Engineer: The target is a bacterial gas vesicle protein: MYTYAFFKSPKHPLQLTEGIAGDLAVIERGVLSALVEPDLEFENIQNDDTQLVQAVLTHDRVICDLFWQVTILPLRFGTQFLSYDRLIDHLSENHEKYLEKLNQLEGKAEYRLKLTPIELELPANPETNGSMKGRDYFQAKKQQYQARLDQQDQQQQELQQILSEIEQVYPNTKLKEGADGIDKLYLLIDKREEMTLYQHLNEWQNQYPHWEMGLGEALPPYHFV

The starting binder is a nanobody, numbered sequentially along its chain: EVQLVESGGGLVQPGGSLRLSCAASGFSLSRFANSWVRQAPGKGLEWIGRISGDGSTDYNPSLKSLVTISRDNSKNTLYLQMNSLRAEDTATYYCATEIDISDFPPLTYWGQGTTVTVSS

This is the structural model for those sequences.
């Protein structure tokens, strides 16, 4: 049983679109519901790179569409329960936990803040200055290397200051270090406070000119479930 | 169905201008970063530029004065405006979406491409 999300059972119909390969369904257990795709053969998708990419995009679209209709606990791509009965047992066993979590998430969205260090213009590359030779070349190369190290050190100090200031304003944050060296900060914020968030971001951007701060759109709370 | 479909390619004279489109279906372009990439005949891929989900743009420095990337979220369509076209701009042009979803490895989804030929 491929499963997209858990949510509180709505009192009105949901607008559901097509899932990864077929129709979506809602399974109710008391006041909780699960959005599922009951006829999905997920193993066939995992073995084809093109189908896998399309499935990942469709999973995210389905979750995003549902997020704008009801407060949800989004599930990871590829979450399956062995059967209808196993899904019902899971909802029953976690009923109070999921209700408490859904109440905490109501009215809130996840925002991704991407912190990208800005490469500052360093001393001229001695290799591009064709008149420089011998000892002068080695000294210029050494100076360029040292300037790069100093820039990296200053940027690390600024990153810690930025993170500290953000946590003072938004204590419900999660840092995820990217494999590409770009840090991503996830904020769980009331959607009504989005304008205030942009105001703070503008102030931090002006205070830290060696950093580019990019804020994504309101998203389902992937990191806060 | 998830798709990226490029259009607007064709034959254009040197010095001309051309706007390419990339229509997305099955997902929202503003959810992710979107890029334009080109491949001249017999050459490797050349990155043109990128528009982030927040609307900020970044360009290949060698092309920055000649190209503009934009996105119309209401039409779910990415655009590439190219000006002062020259024979060296003859290539197949692709749009691509960088899919970065939590707890899943990043993926790139490519369109099929549209061919631009600059010839007198």

What does the site look like?

Analyst: A helical stretch of the target presents hydrophobic V53, V56 and L57 among Q54, D60 and R61. Strands supply basic R112, K114, K176 and K184, and loops add R76, F77, E217, L219 and Y222. All structures and binding effects here are computed predictions, not laboratory measurements.

Engineer: In the binder's CDR1, the G26 backbone hydrogen-bonds to target R61, and F32 rests on target L57. What happens to binding if we go with G26→Q and F32→I?

Analyst: Predicted binding gets much weaker. No reliable pose emerges, and the two mutations' effects can't be separated.

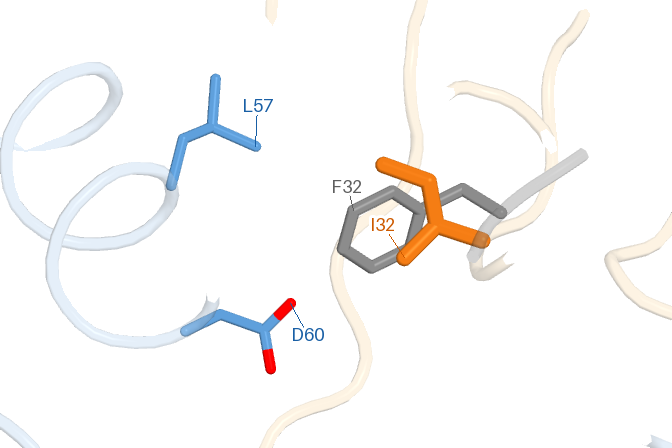
F32→I near target L57 and D60, with the old side chain gray, the new one orange and target residues blue. Each close-up shows one of several predicted models, with close polar atoms joined by dashes; the text goes by what most predictions agree on, which may be fewer bonds.

Engineer: Binder R31 forms a salt bridge with target D60 and touches L219, while binder D54 grazes target G214 and L215. How do R31→S and D54→S affect the bound state?

Analyst: Its predicted stability is about the same, so we keep the starting design. Neither serine holds a steady contact. The pose shifts, and new contacts, including a hydrogen bond from binder Y109 to target T50, may offset the losses.

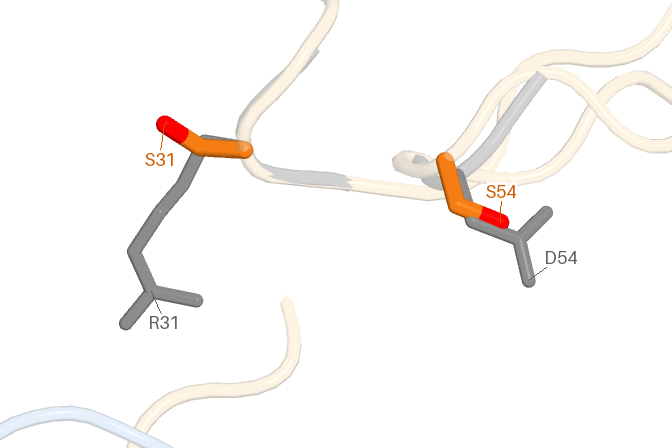
R31→S and D54→S, with the old binder laid onto the new pose.

Engineer: Y109, in CDR3, touches target V53 and hydrogen-bonds to Q54. Would Y109→M raise or lower binding?

Analyst: Neither, by prediction, and it isn't kept. Methionine still meets target V53, and binder I101 gains contact with target Y222. The lost hydrogen bond seems dispensable here.

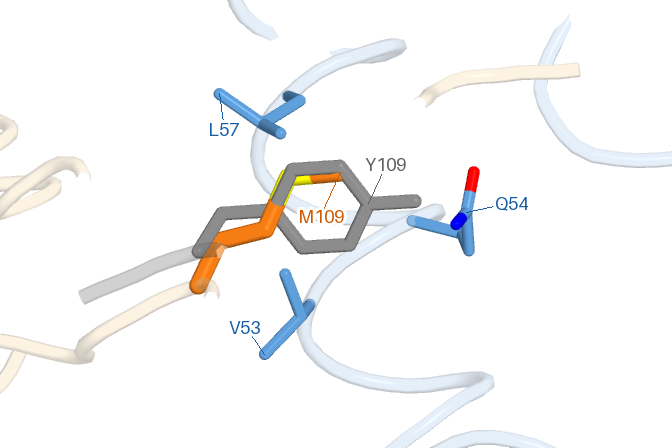
Y109→M beside target V53, Q54 and L57.

Engineer: Binder S30 hydrogen-bonds to target E217, and binder I99 lies against target L57. Is the mutant with S30→R and I99→R an upgrade or a downgrade?

Analyst: A large predicted downgrade, without a dependable pose. Placing a charge against the hydrophobic helix face is a plausible cause, though neither mutation is tested alone.

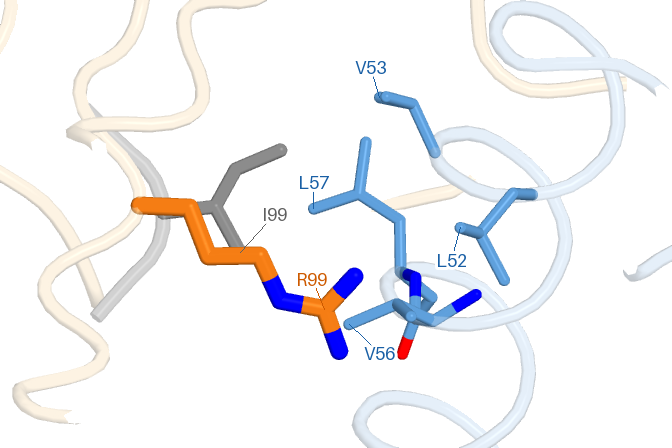
I99→R laid onto the earlier pose, near target L52, V53, V56 and L57.

Engineer: Binder F27 also leans on target L57. Does F27→G retain, exceed or fall short of the starting design's binding?

Analyst: It is predicted to retain it, and isn't adopted. Glycine loses that contact, but others appear, including binder F32 against target D60, so this ring seems optional.

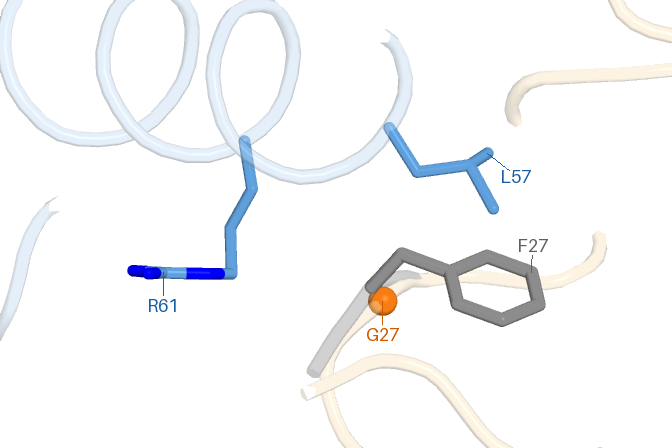
F27→G near target L57 and R61.

Engineer: Binder I99 touches target L57, and binder Y109 meets target V53 and Q54. Do I99→F and Y109→T tend to improve or spoil binding?

Analyst: They tend to spoil it in the prediction, leaving the pose uncertain. Phenylalanine may crowd the helix, or threonine may be too short to reach it.

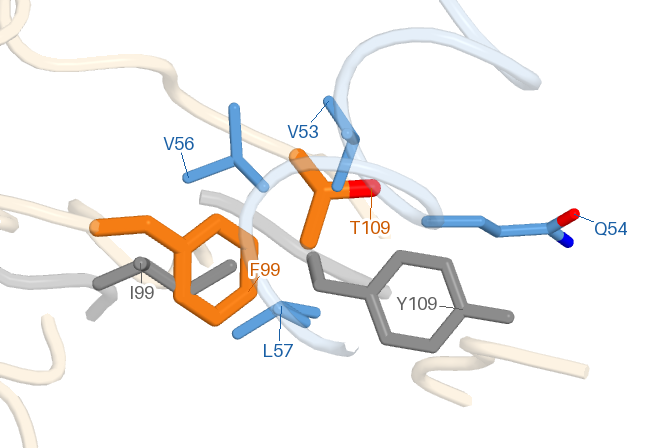
I99→F and Y109→T beside target V53, Q54, V56 and L57.

Engineer: Binder F27 sits on target L57, while S52, in CDR2, has no steady partner. What happens with F27→Y and S52→Q?

Analyst: Predicted binding improves, making this the best design so far. Tyrosine keeps the L57 contact, and the longer glutamine reaches target K114 with a hydrogen bond. Binder L107 and Y109 also gain packing on the helix. The new bond may help, but the credit belongs to the pair.

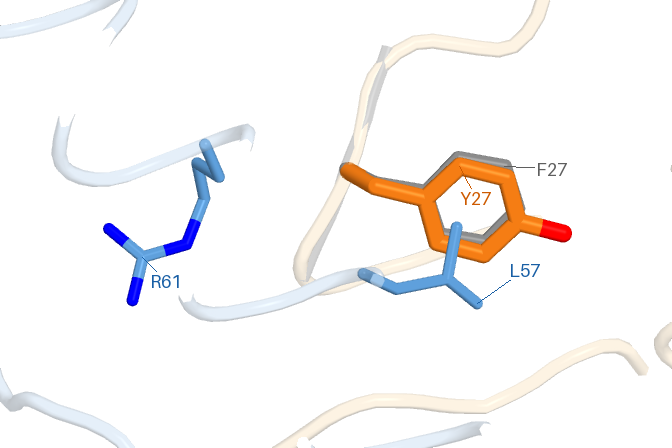
F27→Y near target L57 and R61.

Engineer: In that design, binder G53 makes no lasting contact. How would you characterise the impact of G53→E on the bound state?

Analyst: The modelled bound state is stabilised, and the mutation carries forward. Glutamate forms salt bridges with target R112 and K114. Complementing that basic patch apparently outweighs a new close approach between two positive residues, binder R31 and target R112.

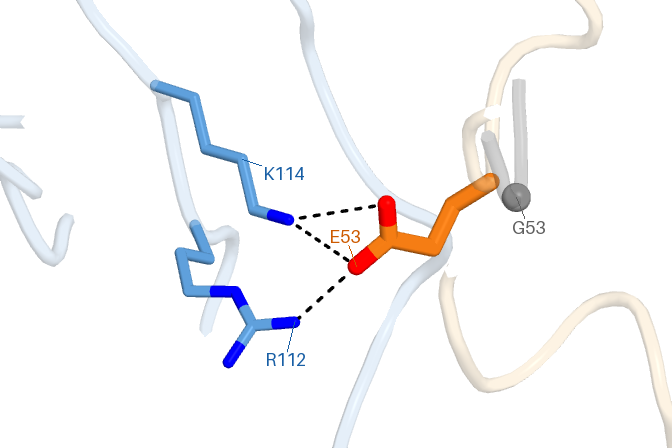
G53→E with target R112 and K114.

Engineer: F104, in CDR3, nestles against target L52, V56 and F77. Relative to the best design so far, would F104→L be expected to raise or lower binding?

Analyst: Raise it, the prediction says, so it stays. Leucine keeps target V56 and F77 but loses L52, and binder L107 leaves target V53. The smaller side chain may fit more comfortably, but the contacts don't explain the gain.

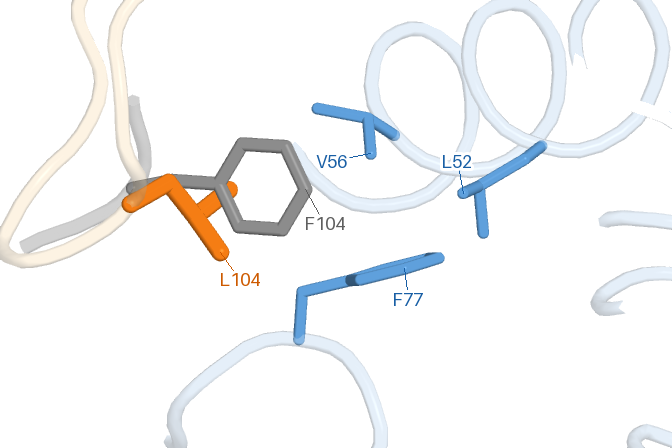
F104→L among target L52, V56 and F77.

Engineer: Binder F32 contacts target L57, and binder D103 now lies against target R76 in a salt bridge. Is F32→D with D103→I an upgrade or a downgrade?

Analyst: A large computed downgrade, with no trustworthy pose. One mutation puts a charge beside a leucine and the other removes an arginine's acidic partner, so either could be responsible.

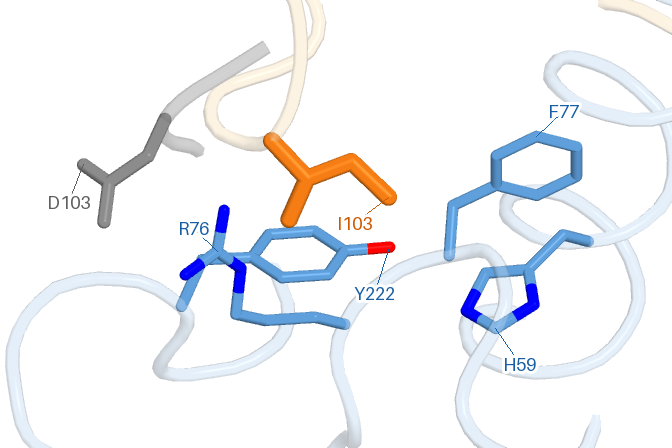
D103→I near target H59, R76, F77 and Y222.

Engineer: Binder D54 brushes target G214 and L215, and binder I99 rests on target L57. Does D54→L with I99→W match, exceed or fall short of the best design so far?

Analyst: Its predicted binding falls far short, and the pose is unresolved. Tryptophan may be too bulky there. Every mutant replacing I99 fares worse, although each carries a second mutation.

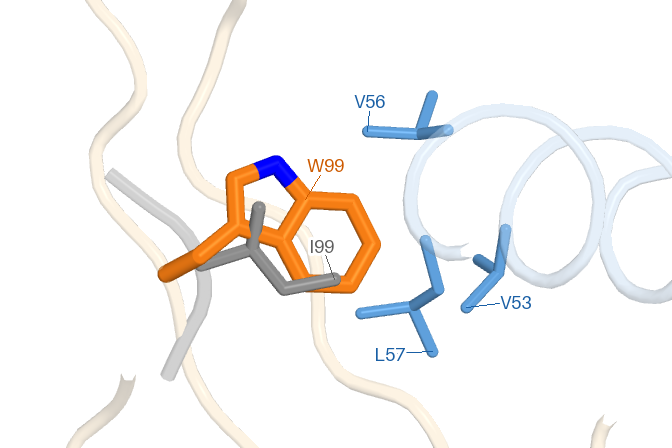
I99→W beside target V53, V56 and L57.

Engineer: Binder I101 lies against target D60 and Y222. Does I101→N tend to improve or spoil binding?

Analyst: It is predicted to spoil it. Asparagine finds no steady partner, and binder S102 and L107 lose their packing on target Y222 and V56, respectively. A nonpolar side chain here probably helps seat CDR3.

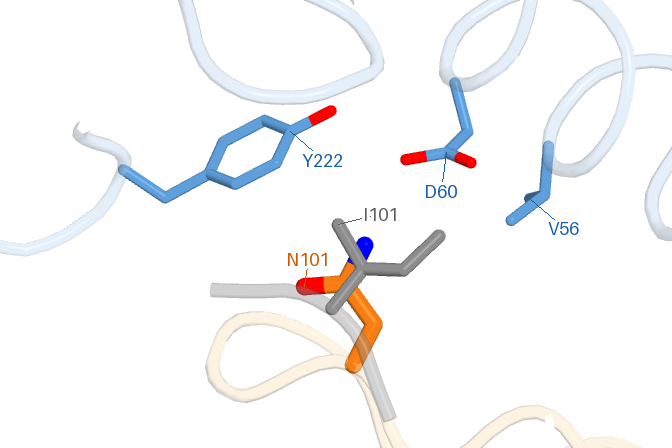
I101→N near target V56, D60 and Y222.

Engineer: Back to binder F32, on target L57. What happens if we go with F32→A alone?

Analyst: Predicted binding gets much weaker. Alanine loses the contact, binder D100 loses its bridge to target R112, and binder I101 leaves target Y222. Some packing appears elsewhere, but the ring seems to help position CDR3, which also fits the paired mutants carrying isoleucine or aspartate here.

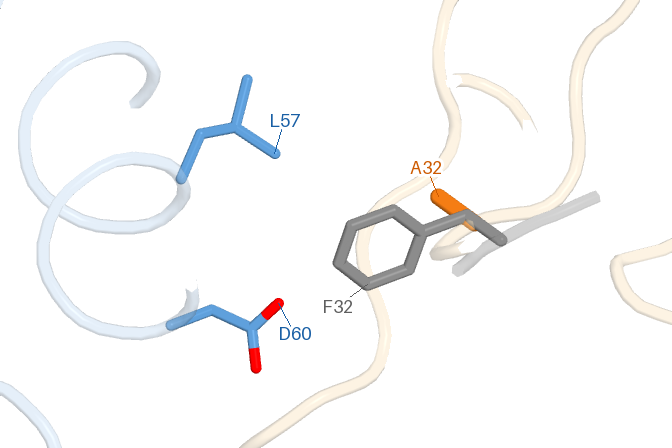
F32→A near target L57 and D60.

Engineer: Binder D100 forms salt bridges with target R112, K176 and K184. What is the impact of D100→R on the bound state?

Analyst: The modelled bound state is destabilised. Arginine holds no steady contact, and binder E53 loses its bridge to target K114. The basic patch likely repels the added positive charge.

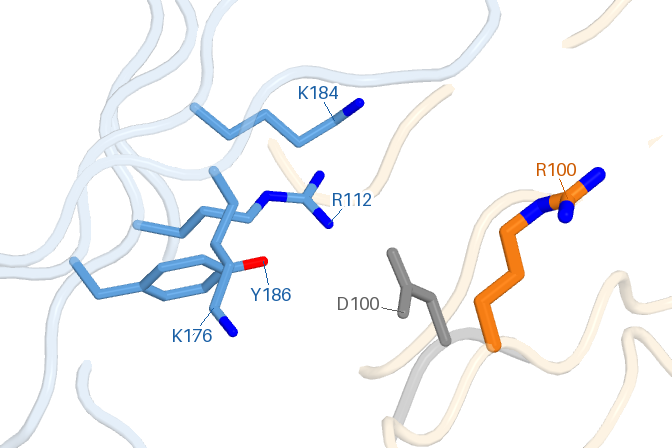
D100→R with target R112, K176, K184 and Y186.

Engineer: Binder E53 pairs with target R112 and K114. Would E53→K raise or lower binding?

Analyst: It is expected to lower it. Lysine sits near target R112 with the bridges gone, and binder Q52 loses its hydrogen bond to target K114. Both lost attraction and repulsion could contribute.

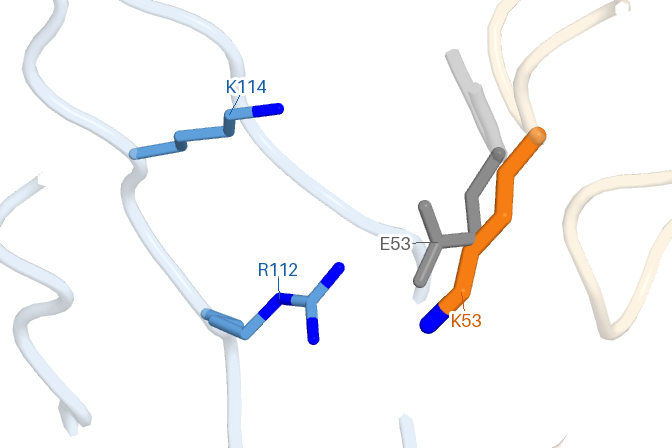
E53→K with target R112 and K114.

Engineer: Starting from those same salt bridges, is E53→L an upgrade or a downgrade?

Analyst: A predicted downgrade. Leucine only skims target R112. Since glycine, lysine and leucine all trail glutamate, the negative charge itself seems to matter.

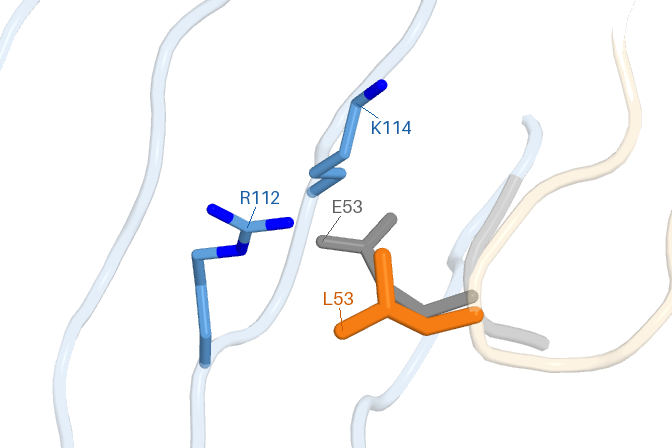
E53→L with target R112 and K114.

Engineer: Binder I101, again, touches target D60 and Y222. Does I101→M retain, exceed or fall short of the binding of the best design so far?

Analyst: It retains it in the prediction, and isn't adopted. Methionine keeps both contacts, though binder S102 slips off target Y222. Set beside asparagine, this suggests that hydrophobic character matters more than exact shape.

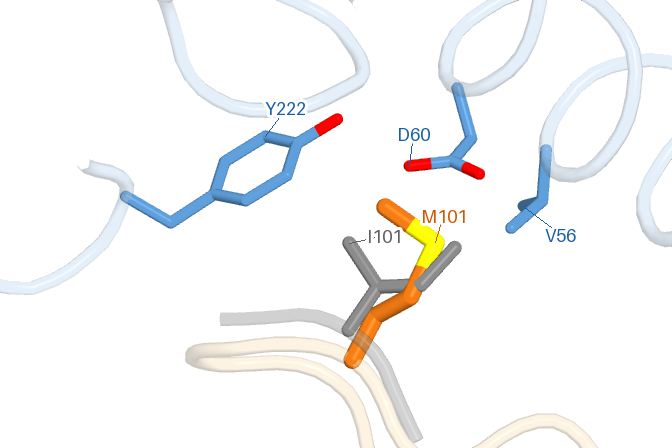
I101→M near target V56, D60 and Y222.

Engineer: Which design is best overall?

Analyst: The one carrying F27→Y, S52→Q, G53→E and F104→L. Its predicted binding is far better than the starting design's, and its interface is modelled with confidence: EVQLVESGGGLVQPGGSLRLSCAASGYSLSRFANSWVRQAPGKGLEWIGRIQEDGSTDYNPSLKSLVTISRDNSKNTLYLQMNSLRAEDTATYYCATEIDISDLPPLTYWGQGTTVTVSS

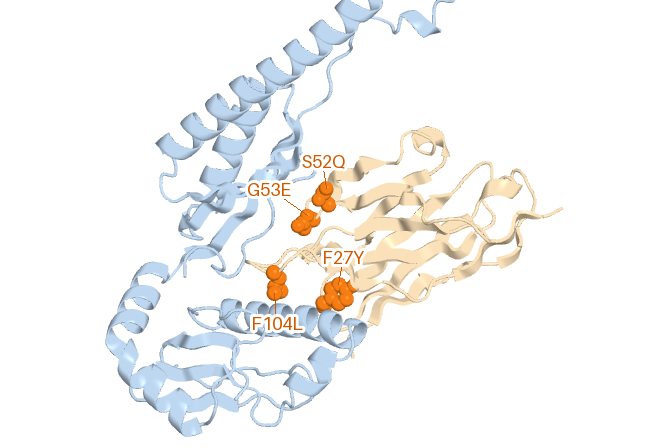
The final complex, with the target pale blue, the binder pale orange and side chains that differ from the start as orange spheres.

Engineer: What does this target want from a binder?

Analyst: The predictions favor hydrophobic cover for its helix and acidic partners for its basic strands. Against target L57, they favor phenylalanine at binder position 32 and, less certainly, isoleucine at 99. Binder position 101 suits isoleucine or methionine beside target Y222, and 104 does better with leucine than phenylalanine against target V56 and F77.

Binder E53 and D100 supply the negative charge for target R112, K114, K176 and K184, with binder Q52 adding a hydrogen bond. Binder positions 27, 31 and 109 appear more tolerant.

The predictions argue against shrinking binder F32, making 101 polar, removing the acid at 53, or facing the basic patch with a positive charge at 53 or 100. Charge or extra bulk at 99 also looks risky, though that evidence comes only from paired mutations.